# Changes to a minibinder against a DUF551 protein

The target was a DUF551 domain-containing protein from Neisseriaceae.

Target sequence: MTPERIEQERLAFEERMAELYPTNPQTERVGEEYSRLGTQYKWEGWQARAAQSEWISVEDRLPEAGENILIILGKGRCVRCSIYEPELEEFERLDVTHWQPFRPPAADPAA

Starting binder: GMSLADRVVEKLRKIYEDNGVDPPDLKFSERIVRDVLNGNEVEVPISKNMNFTLESIEDAFAVFSIMFPELDEEELDEFLDEVEEEMQ

Folding the sequences together gives this model.
């Protein structure tokens, strides 16, 4: 993530912490790290999840056959789809320029 | 009384009939509406190479706009707003 994206994500994370813990969000920082270890671990998990949500240009790389992806349609609606055989022309017909892999929540007991 | 799904399907039927959408396409769209309002996911083939997975009434209406260009997008948007208000 770029520094600008990291700052946007930090703002969102701290806003969420204030929603969950309105009396004391525990978001005091020393430099780039939170003073509370529990908050720092939550922030690291937030960043890792945000990094997985980057959008890929169809002109840079197409999804693989059989892949489940997210796309944004022309009205800003995010839709999940599966691709049988990826063709750039299909994305262009729908005015779709970017996609990302669909990653279901982790439910693996080994995780 | 009529369920929310029954009311949505009834109004959707009028919109489709007014715009000349064929009965099989109406029946297909009714199934989608009932499934997503019941909390089910629905896979819809958009082309030979793409299937959309619909999870909400908002997704369903987006697909209807794509599949049936004879429908008025502004009318569908207003209808979706009405449905979403009833879901509160």
């Amino acid at each position: 993530m770029t520094p600008e994206r990291i700052e946007q994500e930090r703002l969102a994370f701290e806003e969420r912490m204030a929603e969950l813990y309105p009396t004391n969000p525990q978001t005091e920082r020393v430099g780039e790290e939170y003073s509370r270890l529990g908050t720092q671990y939550k922030w690291e998990g937030w960043q890792a999840r945000a990094a997985q949500s980057e959008w890929i240009s169809v002109e840079d790389r197409l999804p693989e056959a059989g892949e489940n992806i997210l796309i944004i349609l022309g009205k800003g609606r995010c839709v999940r789809c599966s691709i049988y055989e990826p063709e750039l022309e299909e994305f262009e017909r729908l005015d779709v320029t970017h996609w990302q892999p669909f990653r279901p929540p982790a439910a693996d007991p080994a995780a | 009384g009529m369920s929310l799904a029954d009311r949505v399907v009834e109004k959707l039927r009028k919109i489709y009939e007014d715009n000349g959408v064929d009965p099989p396409d109406l029946k297909f769209s009714e199934r989608i509406v009932r499934d997503v309002l019941n909390g089910n996911e629905v896979e819809v083939p958009i082309s030979k190479n793409m299937n959309f997975t619909l999870e909400s009434i908002e997704d369903a209406f987006a697909v209807f706009s794509i599949m049936f260009p004879e429908l008025d997008e502004e009318e569908l948007d207003e209808f979706l707003d009405e449905v979403e208000e009833e879901m509160q």

All structures and binding outcomes here were computed by a prediction model, and none was measured.

## Trial 1: N to T at position 49, F to Y at 52, E to L at 58

Under these changes, predicted affinity fell far below that of the starting binder, which remained the reference. No reliable pose emerged. Binder F52 had packed against target I71, L73, V79, C81 and L94, a nonpolar patch that might resist tyrosine's hydroxyl. Binder N49 and E58 had also touched the target, so the cause was uncertain.

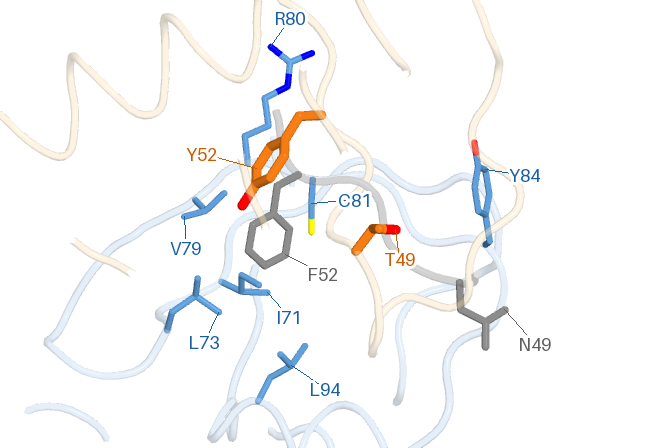
F to Y at position 52 and N to T at 49 (old gray, new orange), near target I71, V79 and Y84 (blue). Only one of the repeated predictions is pictured each time, with dashes for its possible hydrogen bonds; the text follows the consensus of the predictions, so the two can differ.

## Trial 2: E to M at position 41, S to T at 47, E to L at 58

Carrying these changes, the binder was predicted to be far weaker than the reference, and it could not be placed with confidence. Methionine could not reproduce binder E41's salt bridge to target R80, and threonine may have disturbed binder S47's hydrogen bond to target E90. Leucine at 58, shared with trial 1, was another suspect.

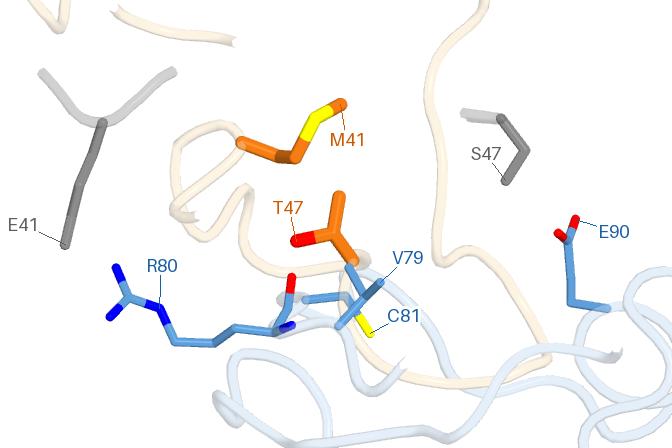
S to T at position 47 and E to M at 41, overlaid on the earlier pose near target R80 and E90.

## Trial 3: E to A at position 41, F to H at 52, E to D at 73

This combination was a large predicted loss for binding and gave no dependable complex. Polar histidine plausibly suited the nonpolar patch less than phenylalanine did, although the other changes also put salt bridges to target R80 and K75 at risk.

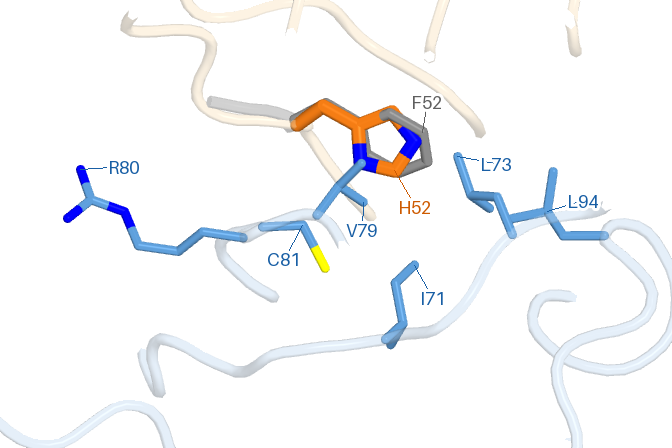
F to H at position 52, among target I71, L73, V79 and C81.

## Trial 4: A to L at position 62, E to L at 73, D to L at 77

What these leucines produced in the model was essentially unaltered binding, and the reference stayed. Binder E73 and D77 lost their salt bridges to target K75. In exchange, binder L62 reached target L73 as well as R77, and binder L73 rested against target R77. The added packing may have offset the lost charge pairing.

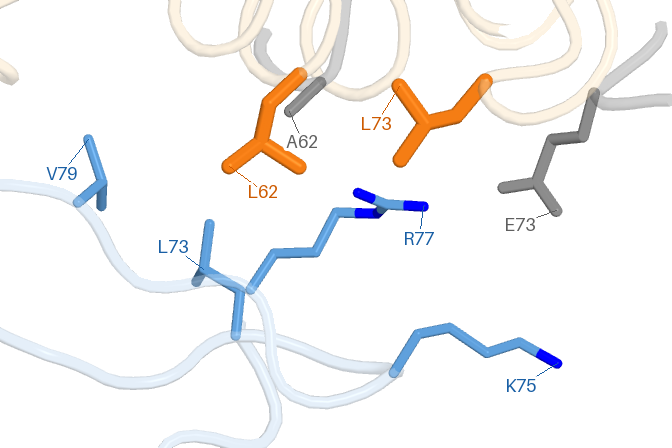
A to L at position 62 and E to L at 73, near target L73, K75 and R77.

## Trial 5: E to G at position 41, F to H at 52

The predicted outcome of this pair was a large loss of binding, with no trustworthy pose. As in trial 3, the binder gave up both an acid facing target R80 and its nonpolar ring, so their effects could not be separated.

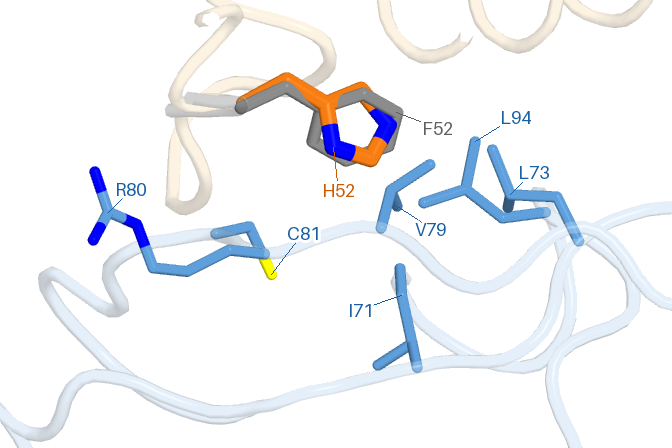
F to H at position 52, beside target V79, C81 and L94.

## Trial 6: E to R at position 41, E to L at 58, I to Y at 66

Under this set, computed affinity dropped steeply, and the binder's placement became uncertain. Arginine would face the like-charged target R80, while tyrosine might crowd target L73, which binder I66 had contacted. Leucine again replaced the acid beside target R77, leaving several possible causes.

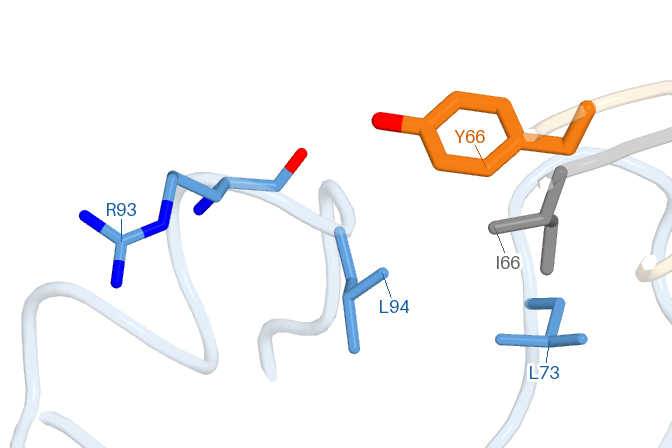
I to Y at position 66, overlaid on the earlier pose near target L73, R93 and L94.

## Trial 7: E to Y at position 41, M to L at 50

With this pair, the binder was predicted to be about as strong as the reference, which was retained. Binder Y41 made no lasting contact, suggesting that this position's salt bridge to target R80 was dispensable. Binder L50 kept methionine's packing with target I83 and L94 and traded F91 for C81, consistent with either nonpolar side chain fitting there.

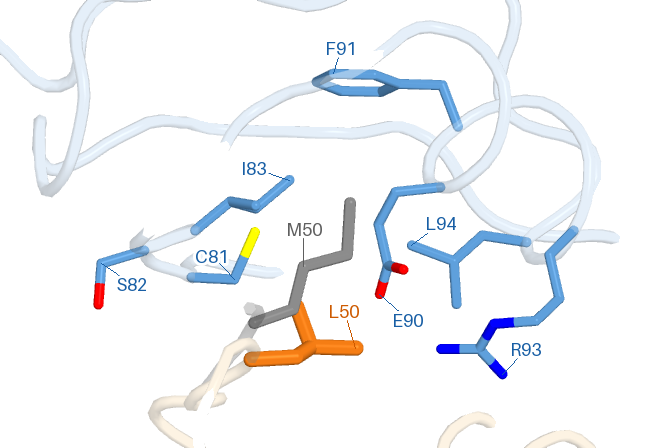
M to L at position 50, near target C81, I83, F91 and L94.

## Trial 8: G to S at position 1, S to D at 65

These changes were a predicted gain for binding, and both entered the reference. Binder S65 had lacked a steady partner, whereas D65 formed a salt bridge with target K75. Position 1 made no stable contact either way, so the new charge pair was the likelier cause, though it was not tested alone.

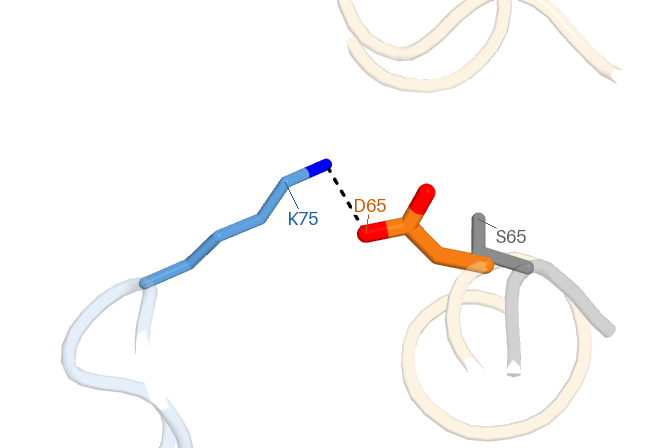
S to D at position 65, beside target K75.

## Trial 9: R to K at position 13, E to R at 41, I to V at 66

What this set produced was much the same predicted binding, so it was not kept. Binder V66 preserved the nonpolar contact with target L73 and added L94, while position 13 stayed out of contact. Binder R41 replaced a salt bridge with like charge near target R80. Any cost may have been balanced by binder D65 pairing with target R77.

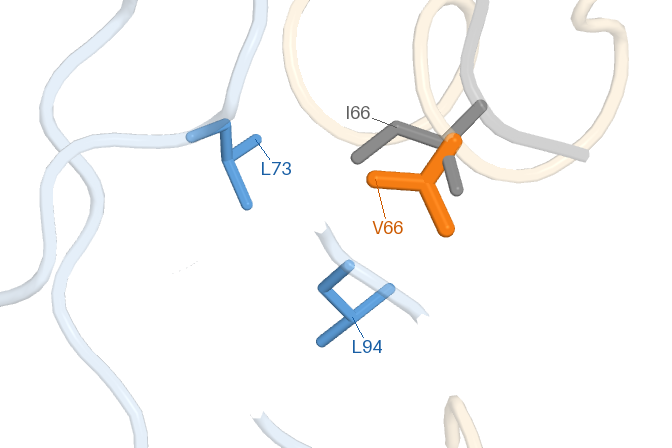
I to V at position 66, near target L73 and L94.

## Trial 10: P to E at position 24, S to K at 56, L to K at 76

The computed outcome of these changes was a gain in binding, and this variant became the reference. Their own contacts did not explain it: binder E24 and K56 had no steady partners, and K76 sat near the like-charged target K75 and R77. The effect may have been indirect, since binder M50, F61 and A62 gained packing with target E90, R77 and V79, respectively, while some other packing was lost.

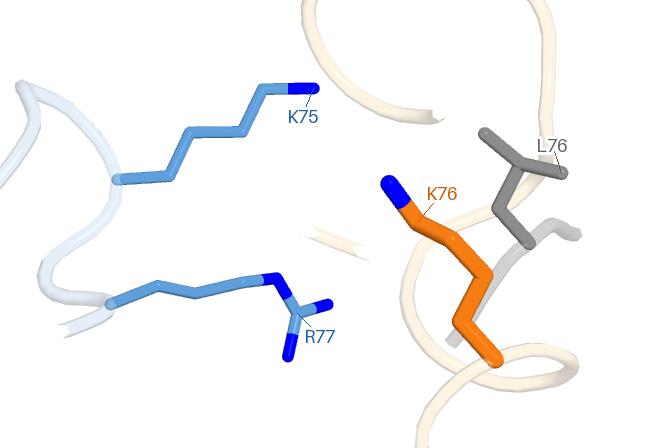
L to K at position 76, near target K75 and R77.

## Trial 11: D to L at position 59, D to L at 65

Under these changes, modelled affinity went down. In the reference, binder D65 lay against target K75 and R77 and formed a salt bridge with R77, all of which L65 lost. Position 59 only grazed the target in either form, pointing to the acid at 65 as the more important loss.

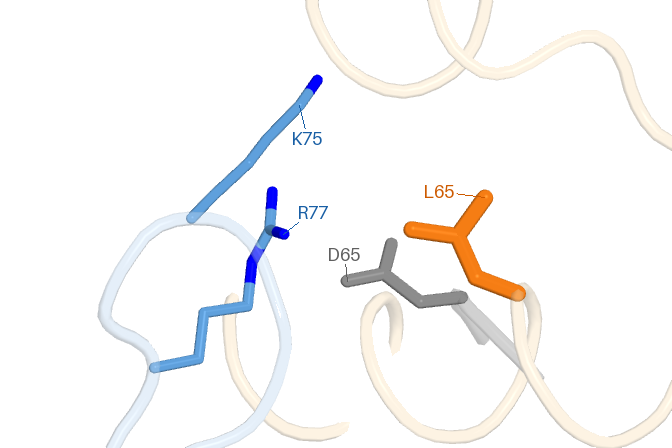
D to L at position 65, near target K75 and R77.

## Trial 12: E to A at position 41, F to Y at 52, E to D at 55

Carrying this set, the binder was expected to be far weaker than the reference, and no convincing pose appeared. Tyrosine again added a hydroxyl at a position facing nonpolar residues. Binder E41 and E55 had both paired with target R80, so removing one acid and shortening the other may also have mattered.

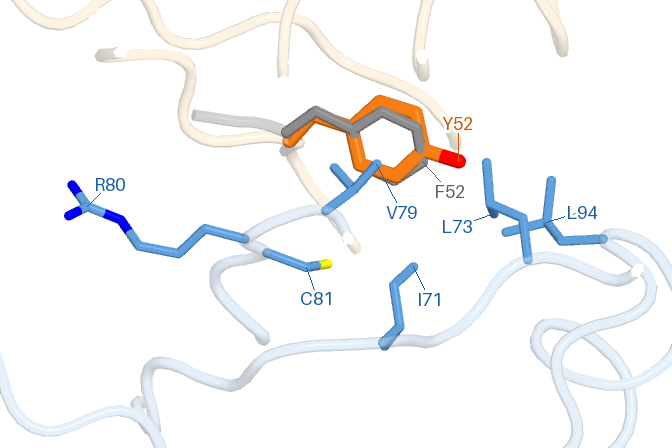
F to Y at position 52, among target I71, L73, V79 and C81.

## Trial 13: N to L at position 51, F to W at 52, P to Q at 69

These changes were a large loss for predicted binding and left the pose unresolved. Binder N51 had shared a backbone hydrogen bond with target S82 and contacted Y84, while binder P69 had only brushed target K75. Tryptophan may have been too bulky for phenylalanine's site, disturbing the adjacent strand pairing, but it was not tested separately.

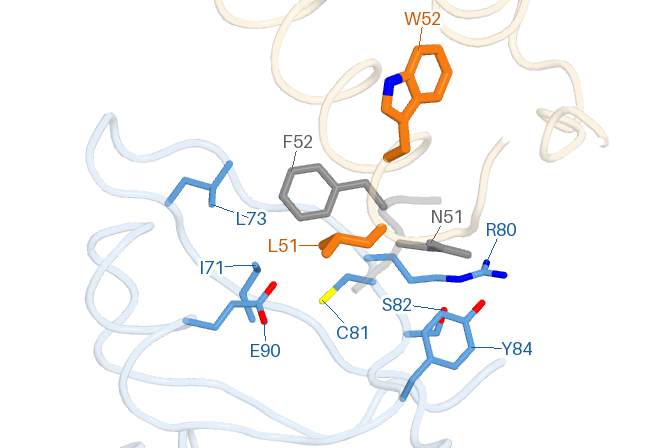
F to W at position 52 and N to L at 51, overlaid on the earlier pose near target I71, S82 and Y84.

## Trial 14: E to K at position 41, F to L at 61, D to L at 65

What this combination produced was weaker computed binding. Binder L61 and L65 lost their predecessors' contacts with target R77, including the salt bridge, and binder K41 put positive charge near target R80. The result echoed trial 11, again suggesting that leucine was a poor substitute for aspartate at 65.

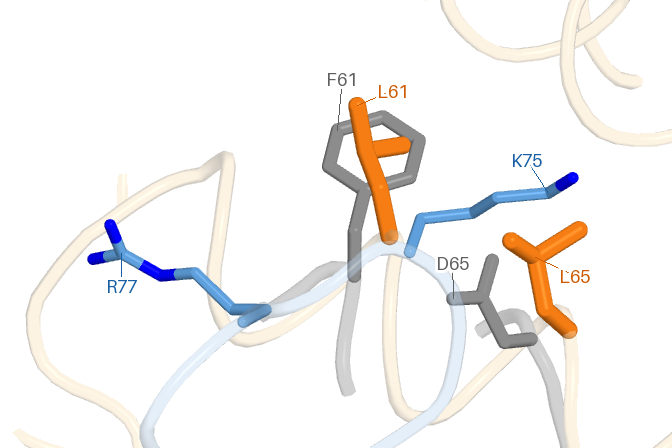
D to L at position 65 and F to L at 61, near target K75 and R77.

## Trial 15: F to E at position 61, A to E at 62, D to Q at 65

The modelled outcome of this set was a large loss of binding. Binder E61 lost contact with target R77, and binder Q65 made only a hydrogen bond to target K75. Binder E62 took over the salt bridge to R77 but also lay against nonpolar target L73. An acid's placement and the surrounding packing apparently mattered more than simply having a bridge.

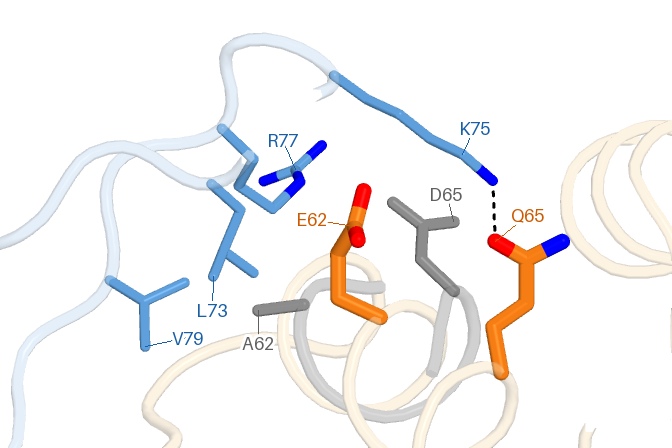
A to E at position 62 and D to Q at 65, near target L73, K75 and R77.

## Trial 16: E to D at position 55, E to F at 58, E to I at 73

Under these changes, predicted affinity fell sharply. The shorter binder D55 scarcely reached target R80, and binder I73 no longer engaged target K75, so both positions lost salt bridges. Binder F58 merely skimmed target R77, as glutamate had. Because trial 4 had tolerated losing the acid at 73, position 55 was a plausible cause, although the backgrounds differed.

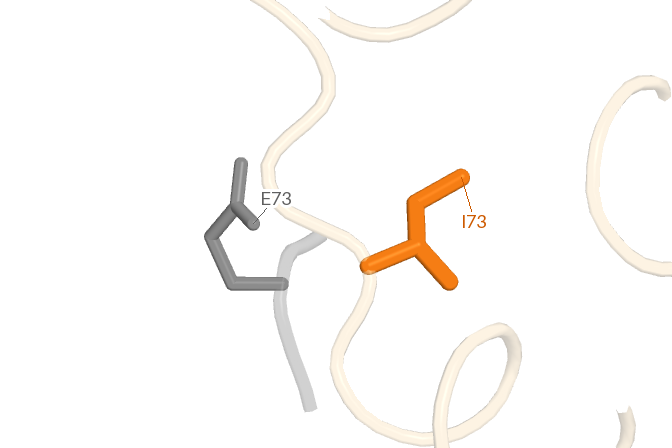
E to I at position 73, with the old binder overlaid on the new pose and no target residue near enough to draw.

## Trial 17: K to V at position 48, I to Q at 66

With this pair, the binder was predicted to be much weaker than the reference and had no well-defined pose. Binder K48 and I66 had only lightly touched target Y84 and L94, respectively, so the contacts did not explain the size of the loss. Position 66 may favor a modest nonpolar side chain, since valine appeared in a neutral variant and tyrosine and glutamine in poor ones.

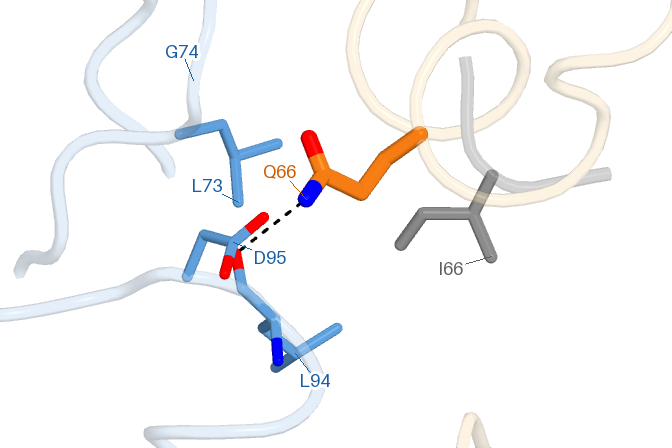
I to Q at position 66, near target L73 and L94.

## Trial 18: Y to F at position 16, E to R at 41, E to K at 85

This set was a predicted gain for binding and became the reference. Binder F16 and K85 had no steady contacts, and R41 brought like charge to target R80, so direct contacts offered no explanation. Elsewhere, binder N49 gained hydrogen bonds to target E90 and the Y84 backbone, and binder P69's backbone bonded to target K75. These may have outweighed binder M50's lost packing with target C81 and F91.

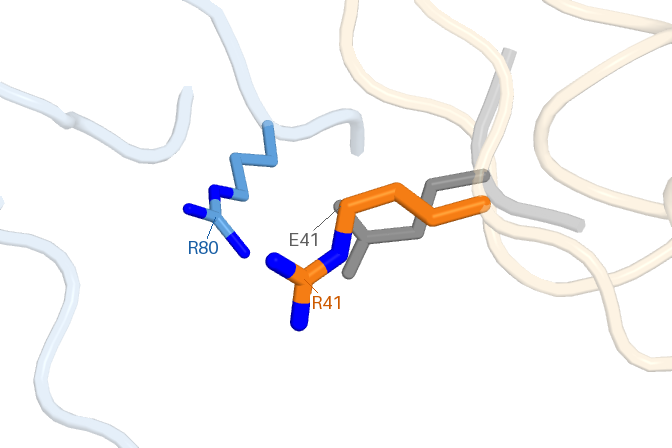
E to R at position 41, beside target R80.

## The final design and what the target favored

The trial 18 variant, carrying the changes from trials 8, 10 and 18, was the best overall. It had a confidently modelled interface and far better predicted binding than the start.

Final binder: SMSLADRVVEKLRKIFEDNGVDPEDLKFSERIVRDVLNGNRVEVPISKNMNFTLEKIEDAFAVFDIMFPELDEEEKDEFLDEVEKEMQ

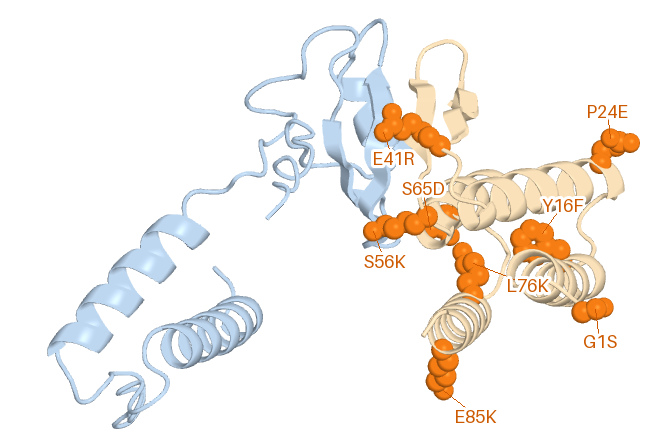
The final complex, with the target pale blue, the binder pale orange and side chains differing from the start as orange spheres.

The predictions favored backbone pairing of binder N49, N51 and T53 with target Y84, S82 and R80. Alongside it, they favored methionine or leucine at binder position 50, against target I83 and L94, and phenylalanine at 52, against target I71, L73, V79 and C81. Every variant with tyrosine, histidine or tryptophan at 52 fared far worse, although each carried other changes.

Around this core, the predictions favored acids facing the target's basic residues: binder E55 at target R80, D65 at R77 and E73 at K75. Binder F61, A62 and isoleucine or valine at 66 supplied nonpolar packing, while position 41 did not need an acid. As far as grouped changes could show, the things to avoid were removing the acid at 65, shortening it at 55, making 61 and 62 both acidic, and putting a bulkier or more polar side chain at 52 or 66.